The target was a DUF1874 domain-containing protein.

Target sequence: MRVANAFSLGMLESLTSTIKVKEVTLEEARGLVKAGFESIVGHANTAAVFSEQLGVEVVMNRISFSLAKGDQMLVGQYKGPRLPEGATCLPEGSSIAWCTLTVV

Starting minibinder sequence: QSNSSKKELYLNLSEEFDEETGKYLYEATFDLNYDDEQREKLEKLPGVELSKDGKRAKLTRTRTSSDPTAKARKRFFSLFLKVWEIIFF

Here is the predicted structure of the unmutated complex.
């Protein structure tokens, strides 16, 4: 399973695909990451905020990857003012929406 | 019940070549119920078709097969992201 800060269609191995999307709570996201994951979070401040939120270390990791049939990704969508450089916690008045993506 | 499954949906995507028009067709279908606030936001986006029953949103873009820059593909990705943010924000 991968952990990401965004979903982009460019991540898909094939644009002709079916994806199951499920909204999850933070508690569910914390449970999912305990089984192991690879980070694909591209910014240090986002990775630090995700680490605090998920209760595990999420590193910044800019890698080439693709989502193939059977792959799963946990996505955190940040809502709020632009994260300051060096941010380590979720700013007041901001939020993260969590969901899972499974390529069927 | 108070379980964690607030929203579940299937997203169907396709990139197909239409031999009659000589164009690629990009489609995405979001198969879910959306509320009135989401509907109002979606109705403002060009290239989005909403079903009468309020359960599906369909996004389309076309590209000629000779387009070396794939600009329509990039624009389709941008439209998809806008719809995605409305559904999941």
């Amino acid at each position: 399973m991968r952990v990401a800060n965004a979903f982009s269609l460019g991540m898909l191995e094939s644009l002709t695909s079916t994806i199951k999307v499920k909204e999850v709570t933070l508690e569910e996201a914390r449970g999912l990451v305990k089984a192991g994951f690879e980070s694909i979070v591209g910014h240090a401040n986002t990775a630090a905020v995700f680490s605090e939120q998920l209760g595990v270390e999420v590193v910044m990791n800019r890698i080439s990857f693709s989502l193939a049939k059977g792959d799963q990704m946990l996505v955190g969508q940040y809502k709020g003012p632009r994260l300051p450089e060096g941010a380590t916690c979720l700013p007041e008045g901001s939020s993260i929406a969590w969901c899972t993506l499974t390529v069927v | 019940q108070s379980n964690s499954s607030k929203k579940e949906l299937y997203l169907n995507l396709s990139e197909e070549f239409d031999e009659e028009t000589g164009k690629y067709l990009y489609e995405a279908t979001f198969d879910l119920n959306y509320d009135d606030e989401q509907r109002e936001k979606l109705e403002k986006l060009p290239g989005v078709e909403l079903s009468k029953d309020g359960k599906r949103a369909k996004l389309t873009r076309t590209r000629t097969s000779s387009d070396p820059t794939a600009k329509a593909r990039k624009r389709f990705f941008s439209l998809f992201l806008k719809v995605w943010e409305i559904i999941f924000f």

All structures and effects on binding described here were computed by a predictive model and are plausible estimates rather than measurements.

## Mutant 1

The first mutant was Tyr10His/Asn12Ser/Arg73Lys/Phe77Trp. In the starting binder, the initial baseline, Tyr10 lay against target Lys20, Asn12 hydrogen-bonded to target Thr18, Arg73 touched target Leu15, and Phe77 covered target Leu9, Gly10 and Leu15.

The predicted interface was far worse than that of the baseline. His10 kept its contact, but Ser12 lost the hydrogen bond, Lys73 left the target, and Trp77 shifted to target Phe7, Ser8 and Leu9. Reduced contact with target Thr18 and Leu15 may have contributed.

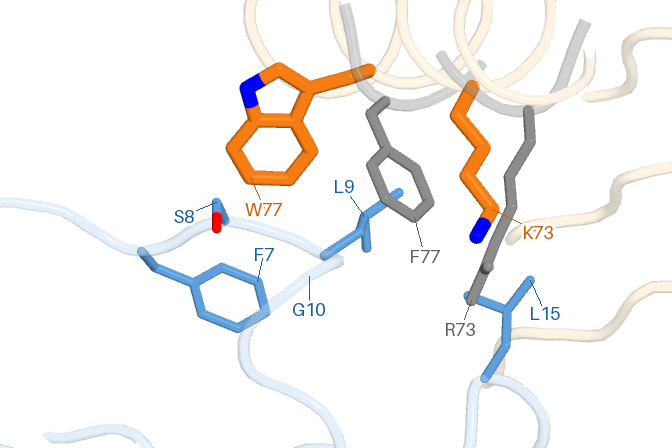
Phe77Trp and Arg73Lys near target Phe7, Leu9 and Leu15, with old side chains in gray, new ones in orange and target residues in blue. In every panel, a dashed line is a polar contact in that particular model; the text goes by what most predictions agree on, which may be fewer bonds.

## Mutant 2

Ser4Tyr/Lys7Trp altered the binder's N-terminal loop, where Ser4 had no lasting contact and Lys7 formed a backbone hydrogen bond with target Glu23.

Once the swaps were introduced, the modelled interaction persisted essentially unaltered, and they were not kept. Tyr4 grazed target Glu23, while Trp7 retained the bond and spread over target Val21, Lys22, Glu23 and Cys99. The extra contact brought no evident benefit.

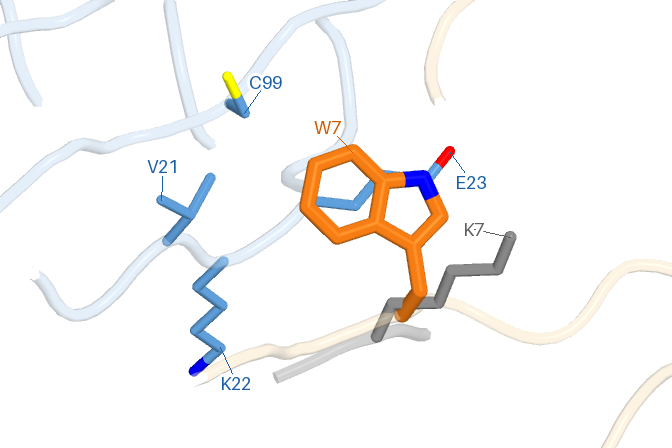
Lys7Trp beside target Val21, Lys22, Glu23 and Cys99.

## Mutant 3

Leu13Ser/Arg73Trp changed the binder's first strand and second helix. Leu13 had rested on target Leu9 and paired with the backbone of target Ser17, while Arg73 had touched target Leu15.

The predicted binding outcome, relative to the baseline, was a large loss. The binder could not be placed reliably, leaving its new contacts unknown. A small polar serine may have suited the hydrophobic surface poorly, or the tryptophan may have crowded it.

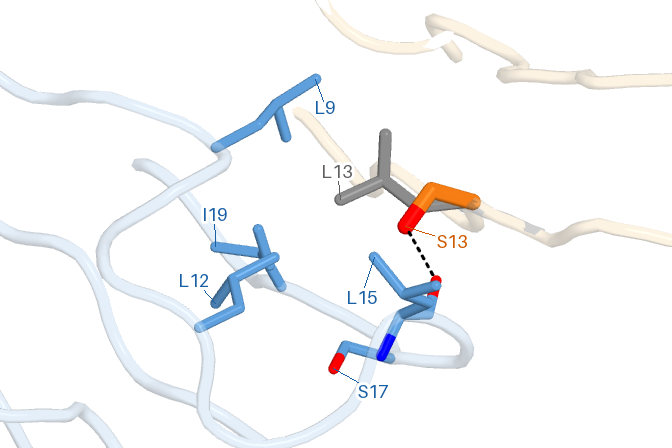
Leu13Ser with target Leu9, Leu15 and Ser17.

## Mutant 4

Glu8Ala/Leu11Tyr/Phe80Leu/Phe89His replaced Glu8, which formed a salt bridge with target Lys20, and Leu11, which lay against target Ile19. Phe80 had met target Phe7 and Leu9, and Phe89 target Gln77 and Lys79.

With these swaps, predicted binding weakened greatly. Tyr11 additionally reached target Val21, but the salt bridge disappeared, and neither Leu80 nor His89 held a steady contact. Losses at several sites probably added up.

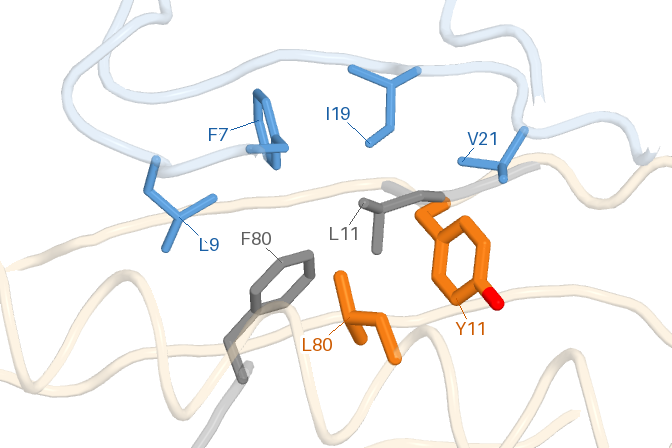
Leu11Tyr and Phe80Leu near target Phe7, Leu9, Ile19 and Val21.

## Mutant 5

Leu13Val/Phe77Asn shrank two binder side chains that both touched target Leu9. Phe77 had also reached target Gly10 and Leu15.

The interface was predicted to be better than that of the baseline, and this mutant took its place. Val13 kept the backbone bond to target Ser17 and settled against target Leu15, while Asn77 touched target Leu9 and hydrogen-bonded to its backbone. Valine's preference for strands and the amide's ability to satisfy an exposed backbone group could both have helped.

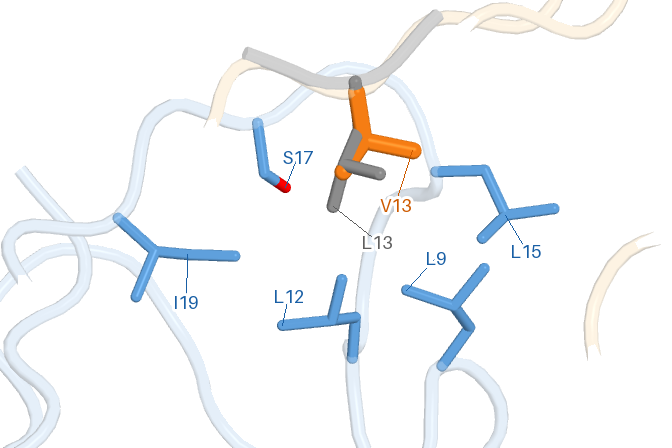
Leu13Val among target Leu9, Leu15, Ser17 and Ile19.

## Mutant 6

Lys6Leu/Tyr10Glu was made on the new baseline, in which Lys6 touched target Thr25 and Tyr10 lay along target Lys20.

Once the pair was introduced, the computed interaction remained about the same, and the baseline stood. Leu6 contacted target Glu23, Val24 and Thr25. Glu10 formed a salt bridge with target Lys20 while binder Glu8 lost its own, so one ion pair may simply have replaced another.

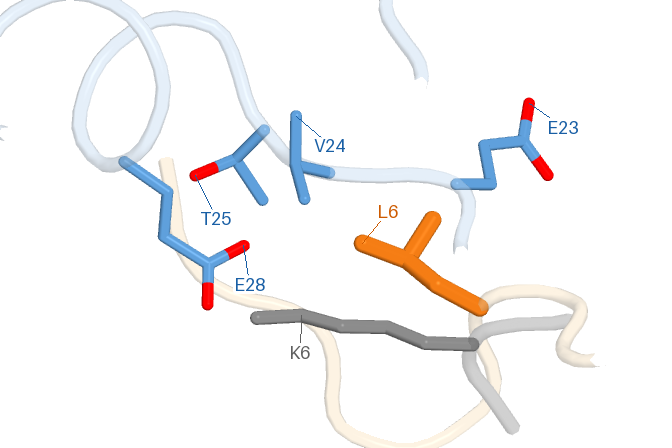
Lys6Leu beside target Glu23, Val24, Thr25 and Glu28.

## Mutant 7

In Lys6Leu/Tyr24Ile/Gly47Asn/Phe88Trp, Lys6 had touched target Thr25 and Phe88 target Val21, whereas Tyr24 and Gly47 had no stable contacts.

Against the baseline, the predicted outcome was a gain, and all four swaps were carried forward. Leu6 met target Glu23 and Thr25, Trp88 spanned target Val21, Glu23 and Cys99, and Ile24 and Asn47 stayed off the interface. The broader indole ring was a plausible cause, although its effect was not isolated.

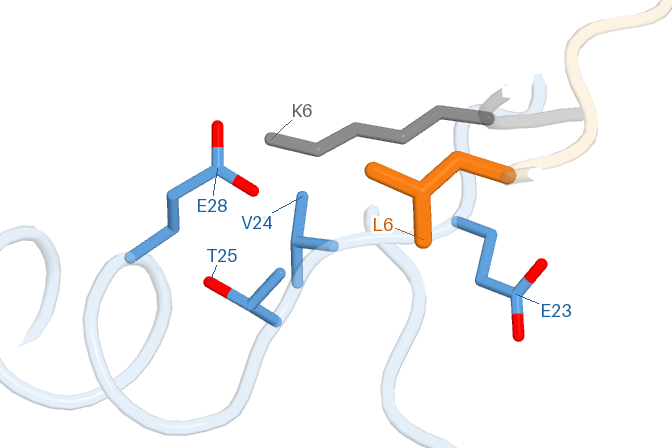
Lys6Leu with the target segment Glu23 to Thr25 and target Glu28.

## Mutant 8

Leu9Tyr/Tyr10Trp/Phe76Leu/Phe80His affected both strand and helix. Binder Leu9 and Tyr10 had contacted target Val21 and Lys20, respectively. Phe76 and Phe80 had shared target Leu9, with Phe80 also touching target Phe7.

With these swaps, predicted binding held roughly steady, and none was adopted. Each new residue kept its predecessor's partners, and Trp10 added target Thr18, Ile19 and Val104. These positions appeared to tolerate several fairly large side chains.

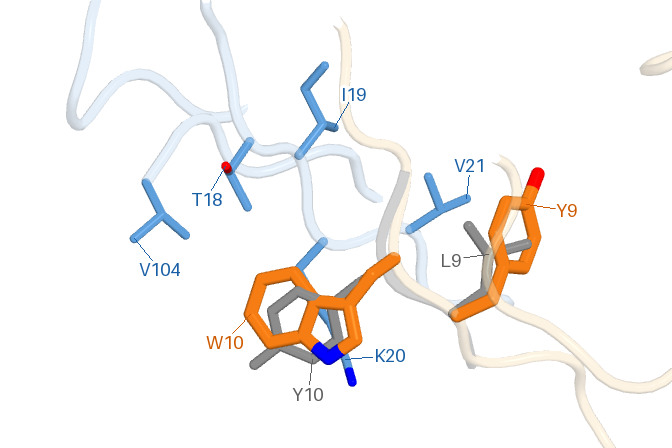
Tyr10Trp and Leu9Tyr along target Thr18 to Val21 and target Val104.

## Mutant 9

Val13Ile/Phe80Trp enlarged Val13, which sat against target Leu9 and Leu15, and Phe80, which sat against target Phe7 and Leu9.

The modelled interface was worse than that of the baseline. Both residues retained their partners, so the contacts did not explain the decline. Space around target Leu9 may have been too limited for the added bulk.

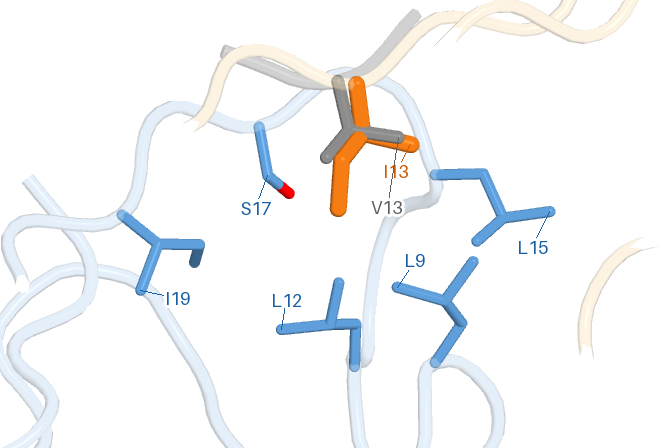
Val13Ile near target Leu9, Leu15 and Ser17.

## Mutant 10

Ser14Asp/Tyr26Ile changed two binder residues near target Leu15, with which Ser14 formed a backbone hydrogen bond and Tyr26 made glancing contact.

Once they were swapped, the predicted interaction weakened sharply. Asp14 bonded to target Thr16 instead, the backbone bond to target Leu15 passed to binder Glu15, and Ile26 made no stable contact. Aspartate, a poor strand former, may have disturbed the local pairing.

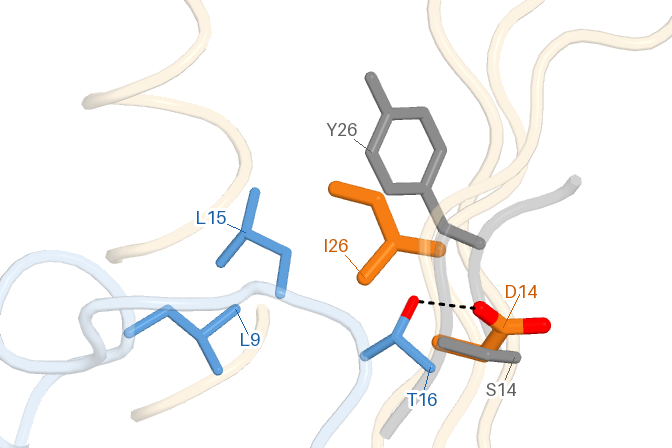
Ser14Asp and Tyr26Ile with target Leu9, Leu15 and Thr16.

## Mutant 11

Leu6Phe/Lys7Glu/Leu11Phe/Asn77Gly replaced Leu6 and Lys7, both in contact with target Glu23, as well as Leu11, which lay on target Ile19, and Asn77, which bonded to the backbone of target Leu9.

Compared with the baseline, the computed outcome was a loss. Phe11 gained target Phe7 and Val21, but Phe6 only brushed the target, Glu7 kept just its backbone pairing, and Gly77 lost the hydrogen bond. Glycine may also have loosened the helix, and Glu7 may have been repelled by target Glu23.

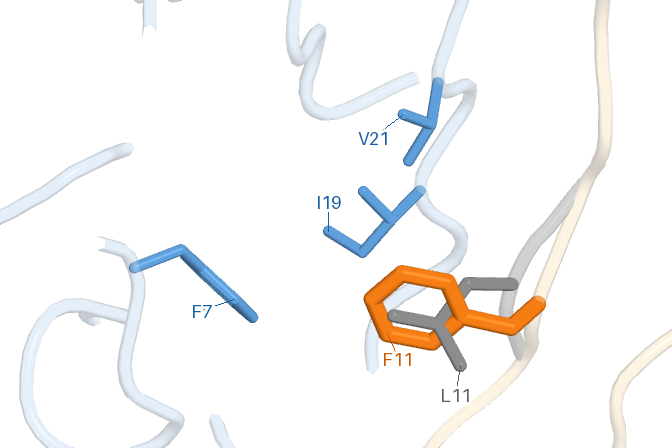
Leu11Phe against target Phe7, Ile19 and Val21.

## Mutant 12

Leu9Phe/Phe80Leu exchanged hydrophobic side chains at binder Leu9, which touched target Val21, and Phe80, which touched target Phe7 and Leu9.

With this pair, predicted binding was little changed, and the baseline was retained. Both residues preserved those contacts. Since Leu80 was tolerated here, it probably did not account for the loss in mutant 4 by itself.

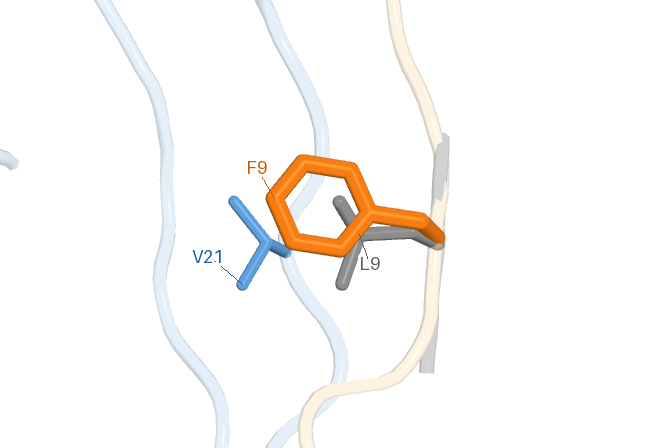
Binder Leu9Phe beside target Val21.

## Mutant 13

Glu15Lys/Trp84Phe reversed the charge of Glu15, which lay against target Leu15, and shrank Trp84, which contacted target Phe7, Val21 and Leu101 and hydrogen-bonded to target Gln77.

The predicted interface was much poorer than the baseline's. Phe84 retained only target Val21, as might be expected of a smaller ring without a hydrogen-bond donor. Lys15 still touched target Leu15, but binder Val13, Ser14 and Arg73 lost their contacts with it. Either swap could have been responsible.

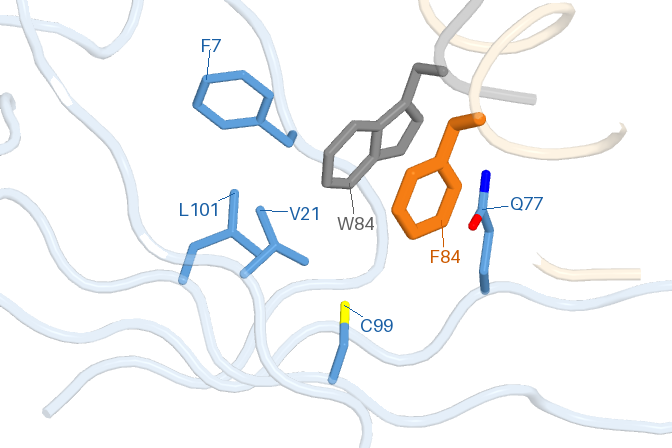
Trp84Phe among target Phe7, Val21, Gln77 and Leu101.

## Mutant 14

Glu15Ala/Trp88Tyr altered Glu15, beside target Leu15, and Trp88, which spanned target Val21, Glu23 and Cys99.

Once both were introduced, the modelled interaction weakened greatly. Ala15 stayed against target Leu15, while Tyr88 reached only target Val21. The narrower ring, the missing carboxylate or both may have mattered.

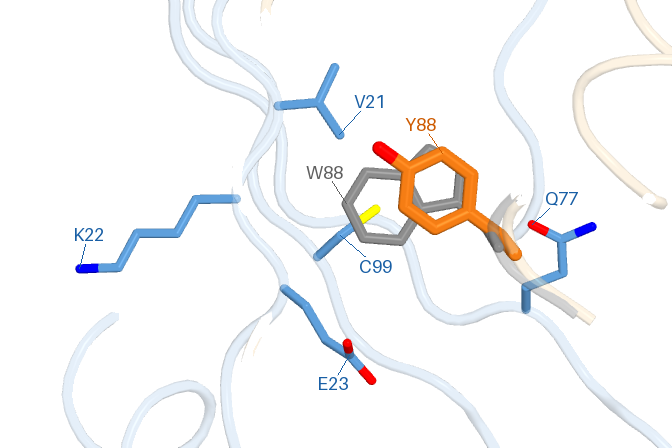
Trp88Tyr near target Val21, Glu23 and Cys99.

## Mutant 15

Glu15Val/Trp88Phe again replaced the binder glutamate on target Leu15 and the tryptophan on target Val21, Glu23 and Cys99.

The predicted outcome relative to the baseline was a loss, though a smaller one than for mutant 14. Val15 kept target Leu15, and Phe88 kept only target Val21. The result was consistent with a preference for tryptophan at position 88, but position 15 had changed both times.

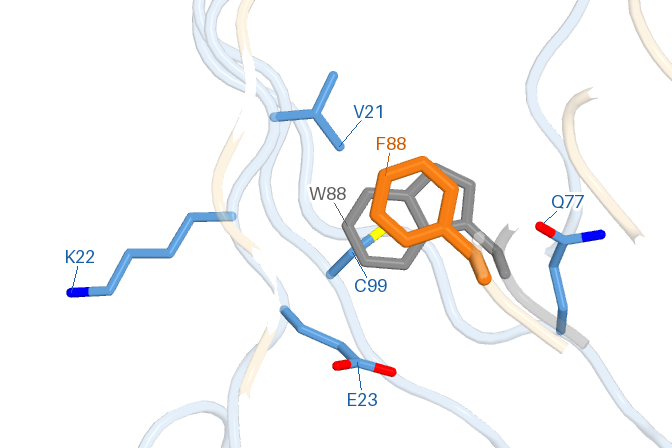
Trp88Phe near target Val21, Glu23 and Cys99.

## Mutant 16

In Ser5Pro/Lys7Glu/Leu11Arg/Asn77Glu, Ser5 had grazed target Glu23 and Lys7 had bonded to it. Leu11 had rested on target Ile19, and Asn77 had bonded to the backbone of target Leu9.

With these swaps, predicted binding fell steeply. No trustworthy arrangement of the complex emerged, so any explanation remained tentative. Arg11 would have brought charge to a hydrophobic surface, and Glu77 lacked asparagine's side-chain donor.

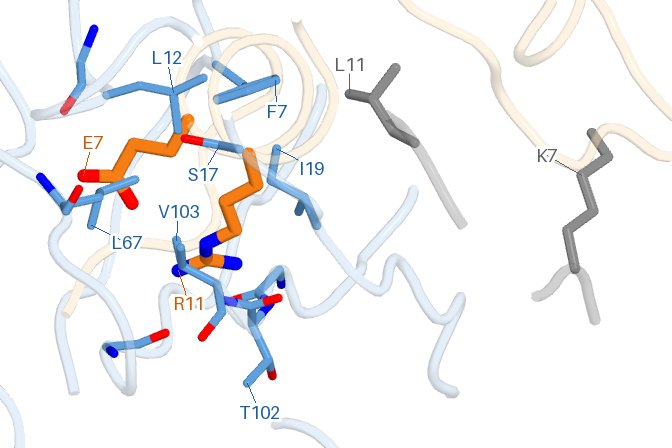
Leu11Arg and Lys7Glu, with the mutant laid onto the baseline's pose and target residues including Phe7, Ser17 and Ile19.

## Mutant 17

Tyr10Glu/Leu32Met changed Tyr10, which lay along target Lys20, and Leu32, a binder loop residue without steady target contact.

The computed interface was better than that of the baseline, and both swaps were kept. Glu10 touched target Thr18 and took over the salt bridge to target Lys20 from binder Glu8, while Met32 stayed off the interface. Binder Asn12 and Trp88 gained packing against target Thr18 and Gln77, respectively. Because Tyr10Glu had brought no gain in mutant 6, the benefit may have depended on Met32 or on the swaps adopted in between.

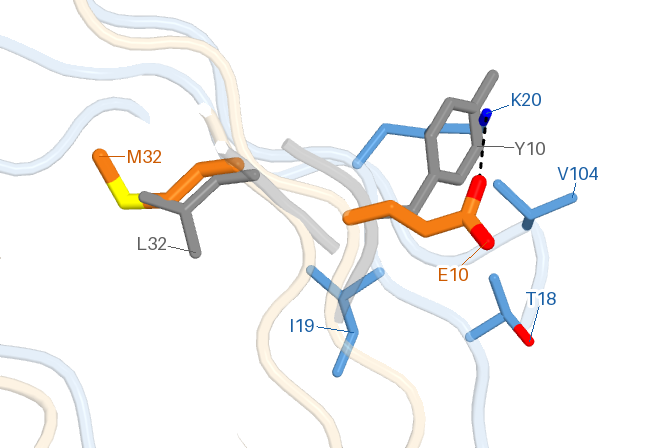
Tyr10Glu and Leu32Met, shown with target Thr18, Ile19, Lys20 and Val104.

## Mutant 18

Lys74Asn/Glu85Asp changed two residues of the binder's second helix, neither in regular contact with the target.

Once they were swapped, the predicted interaction persisted much as before, and the baseline was unchanged. The new residues did not engage the target either, which probably explained the indifference.

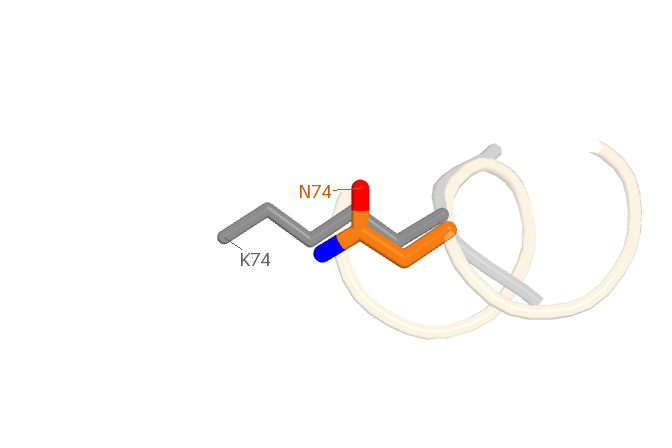
Lys74Asn, with no target residue close enough to be drawn.

## Mutant 19

Leu6Phe/Lys7Glu/Glu15Asp/Arg73Glu replaced Leu6 and Lys7, which contacted target Glu23, and Glu15 and Arg73, which contacted target Leu15.

With the baseline as reference, the predicted outcome was a large loss. Asp15 and Glu73 still touched target Leu15, and Asp15 bonded to target Thr16, but Phe6 and Glu7 only skimmed the surface and the backbone bonds to target Glu23 were gone. Charge repulsion may have helped to release that end of the strand.

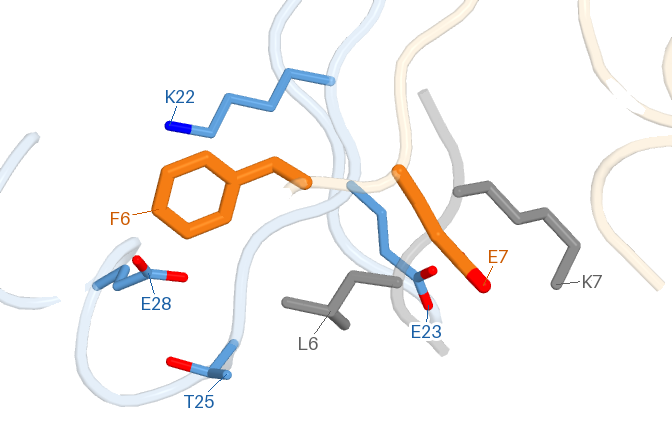
Lys7Glu and Leu6Phe near target Lys22, Glu23, Thr25 and Glu28.

## The final design and the target's preferences

The best design was mutant 17, which differed from the start by Lys6Leu/Tyr10Glu/Leu13Val/Tyr24Ile/Leu32Met/Gly47Asn/Phe77Asn/Phe88Trp. Its interface was modelled with confidence and predicted to be far better than the original.

Final sequence: QSNSSLKELELNVSEEFDEETGKILYEATFDMNYDDEQREKLEKLPNVELSKDGKRAKLTRTRTSSDPTAKARKRFNSLFLKVWEIIWF

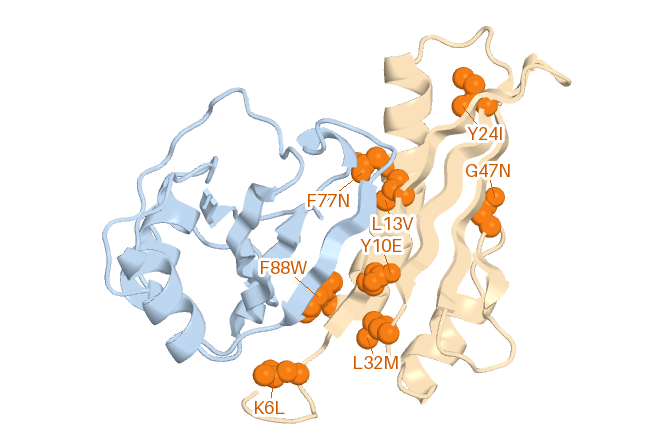
The final complex, with the target in pale blue, the binder in pale orange and the side chains that differ from the start as orange spheres.

The predictions favored a binder whose residues 7 to 14 paired, backbone to backbone, with the target stretch from Glu23 to Leu15. Along this strand, they preferred modest hydrophobic side chains, with Leu11 against target Phe7 and Ile19 and Val13 against target Leu9 and Leu15. On its other face, the best design matched polar partners, Glu10 with target Lys20 and Asn12 with target Thr18.

On the binder's helix, the favored residues were Asn77, whose amide reached the backbone of target Leu9, and Trp84 and Trp88, whose broad rings together covered target Phe7, Val21, Gln77 and Cys99. Binder positions 9, 76 and 80 were more permissive, accepting leucine or an aromatic ring, although Trp80 together with Ile13 fared worse.

The predictions disfavored mutants with glutamate at binder position 7, an aromatic or charged residue at 11, serine at 13, aspartate at 14, smaller rings at 84 or 88, or any tested replacement of Glu15 or Arg73. Because these swaps always came with others, their individual costs remained uncertain. Overall, preserving the strand pairing and the hydrophobic fit beside it was a better guide to predicted binding than adding contacts.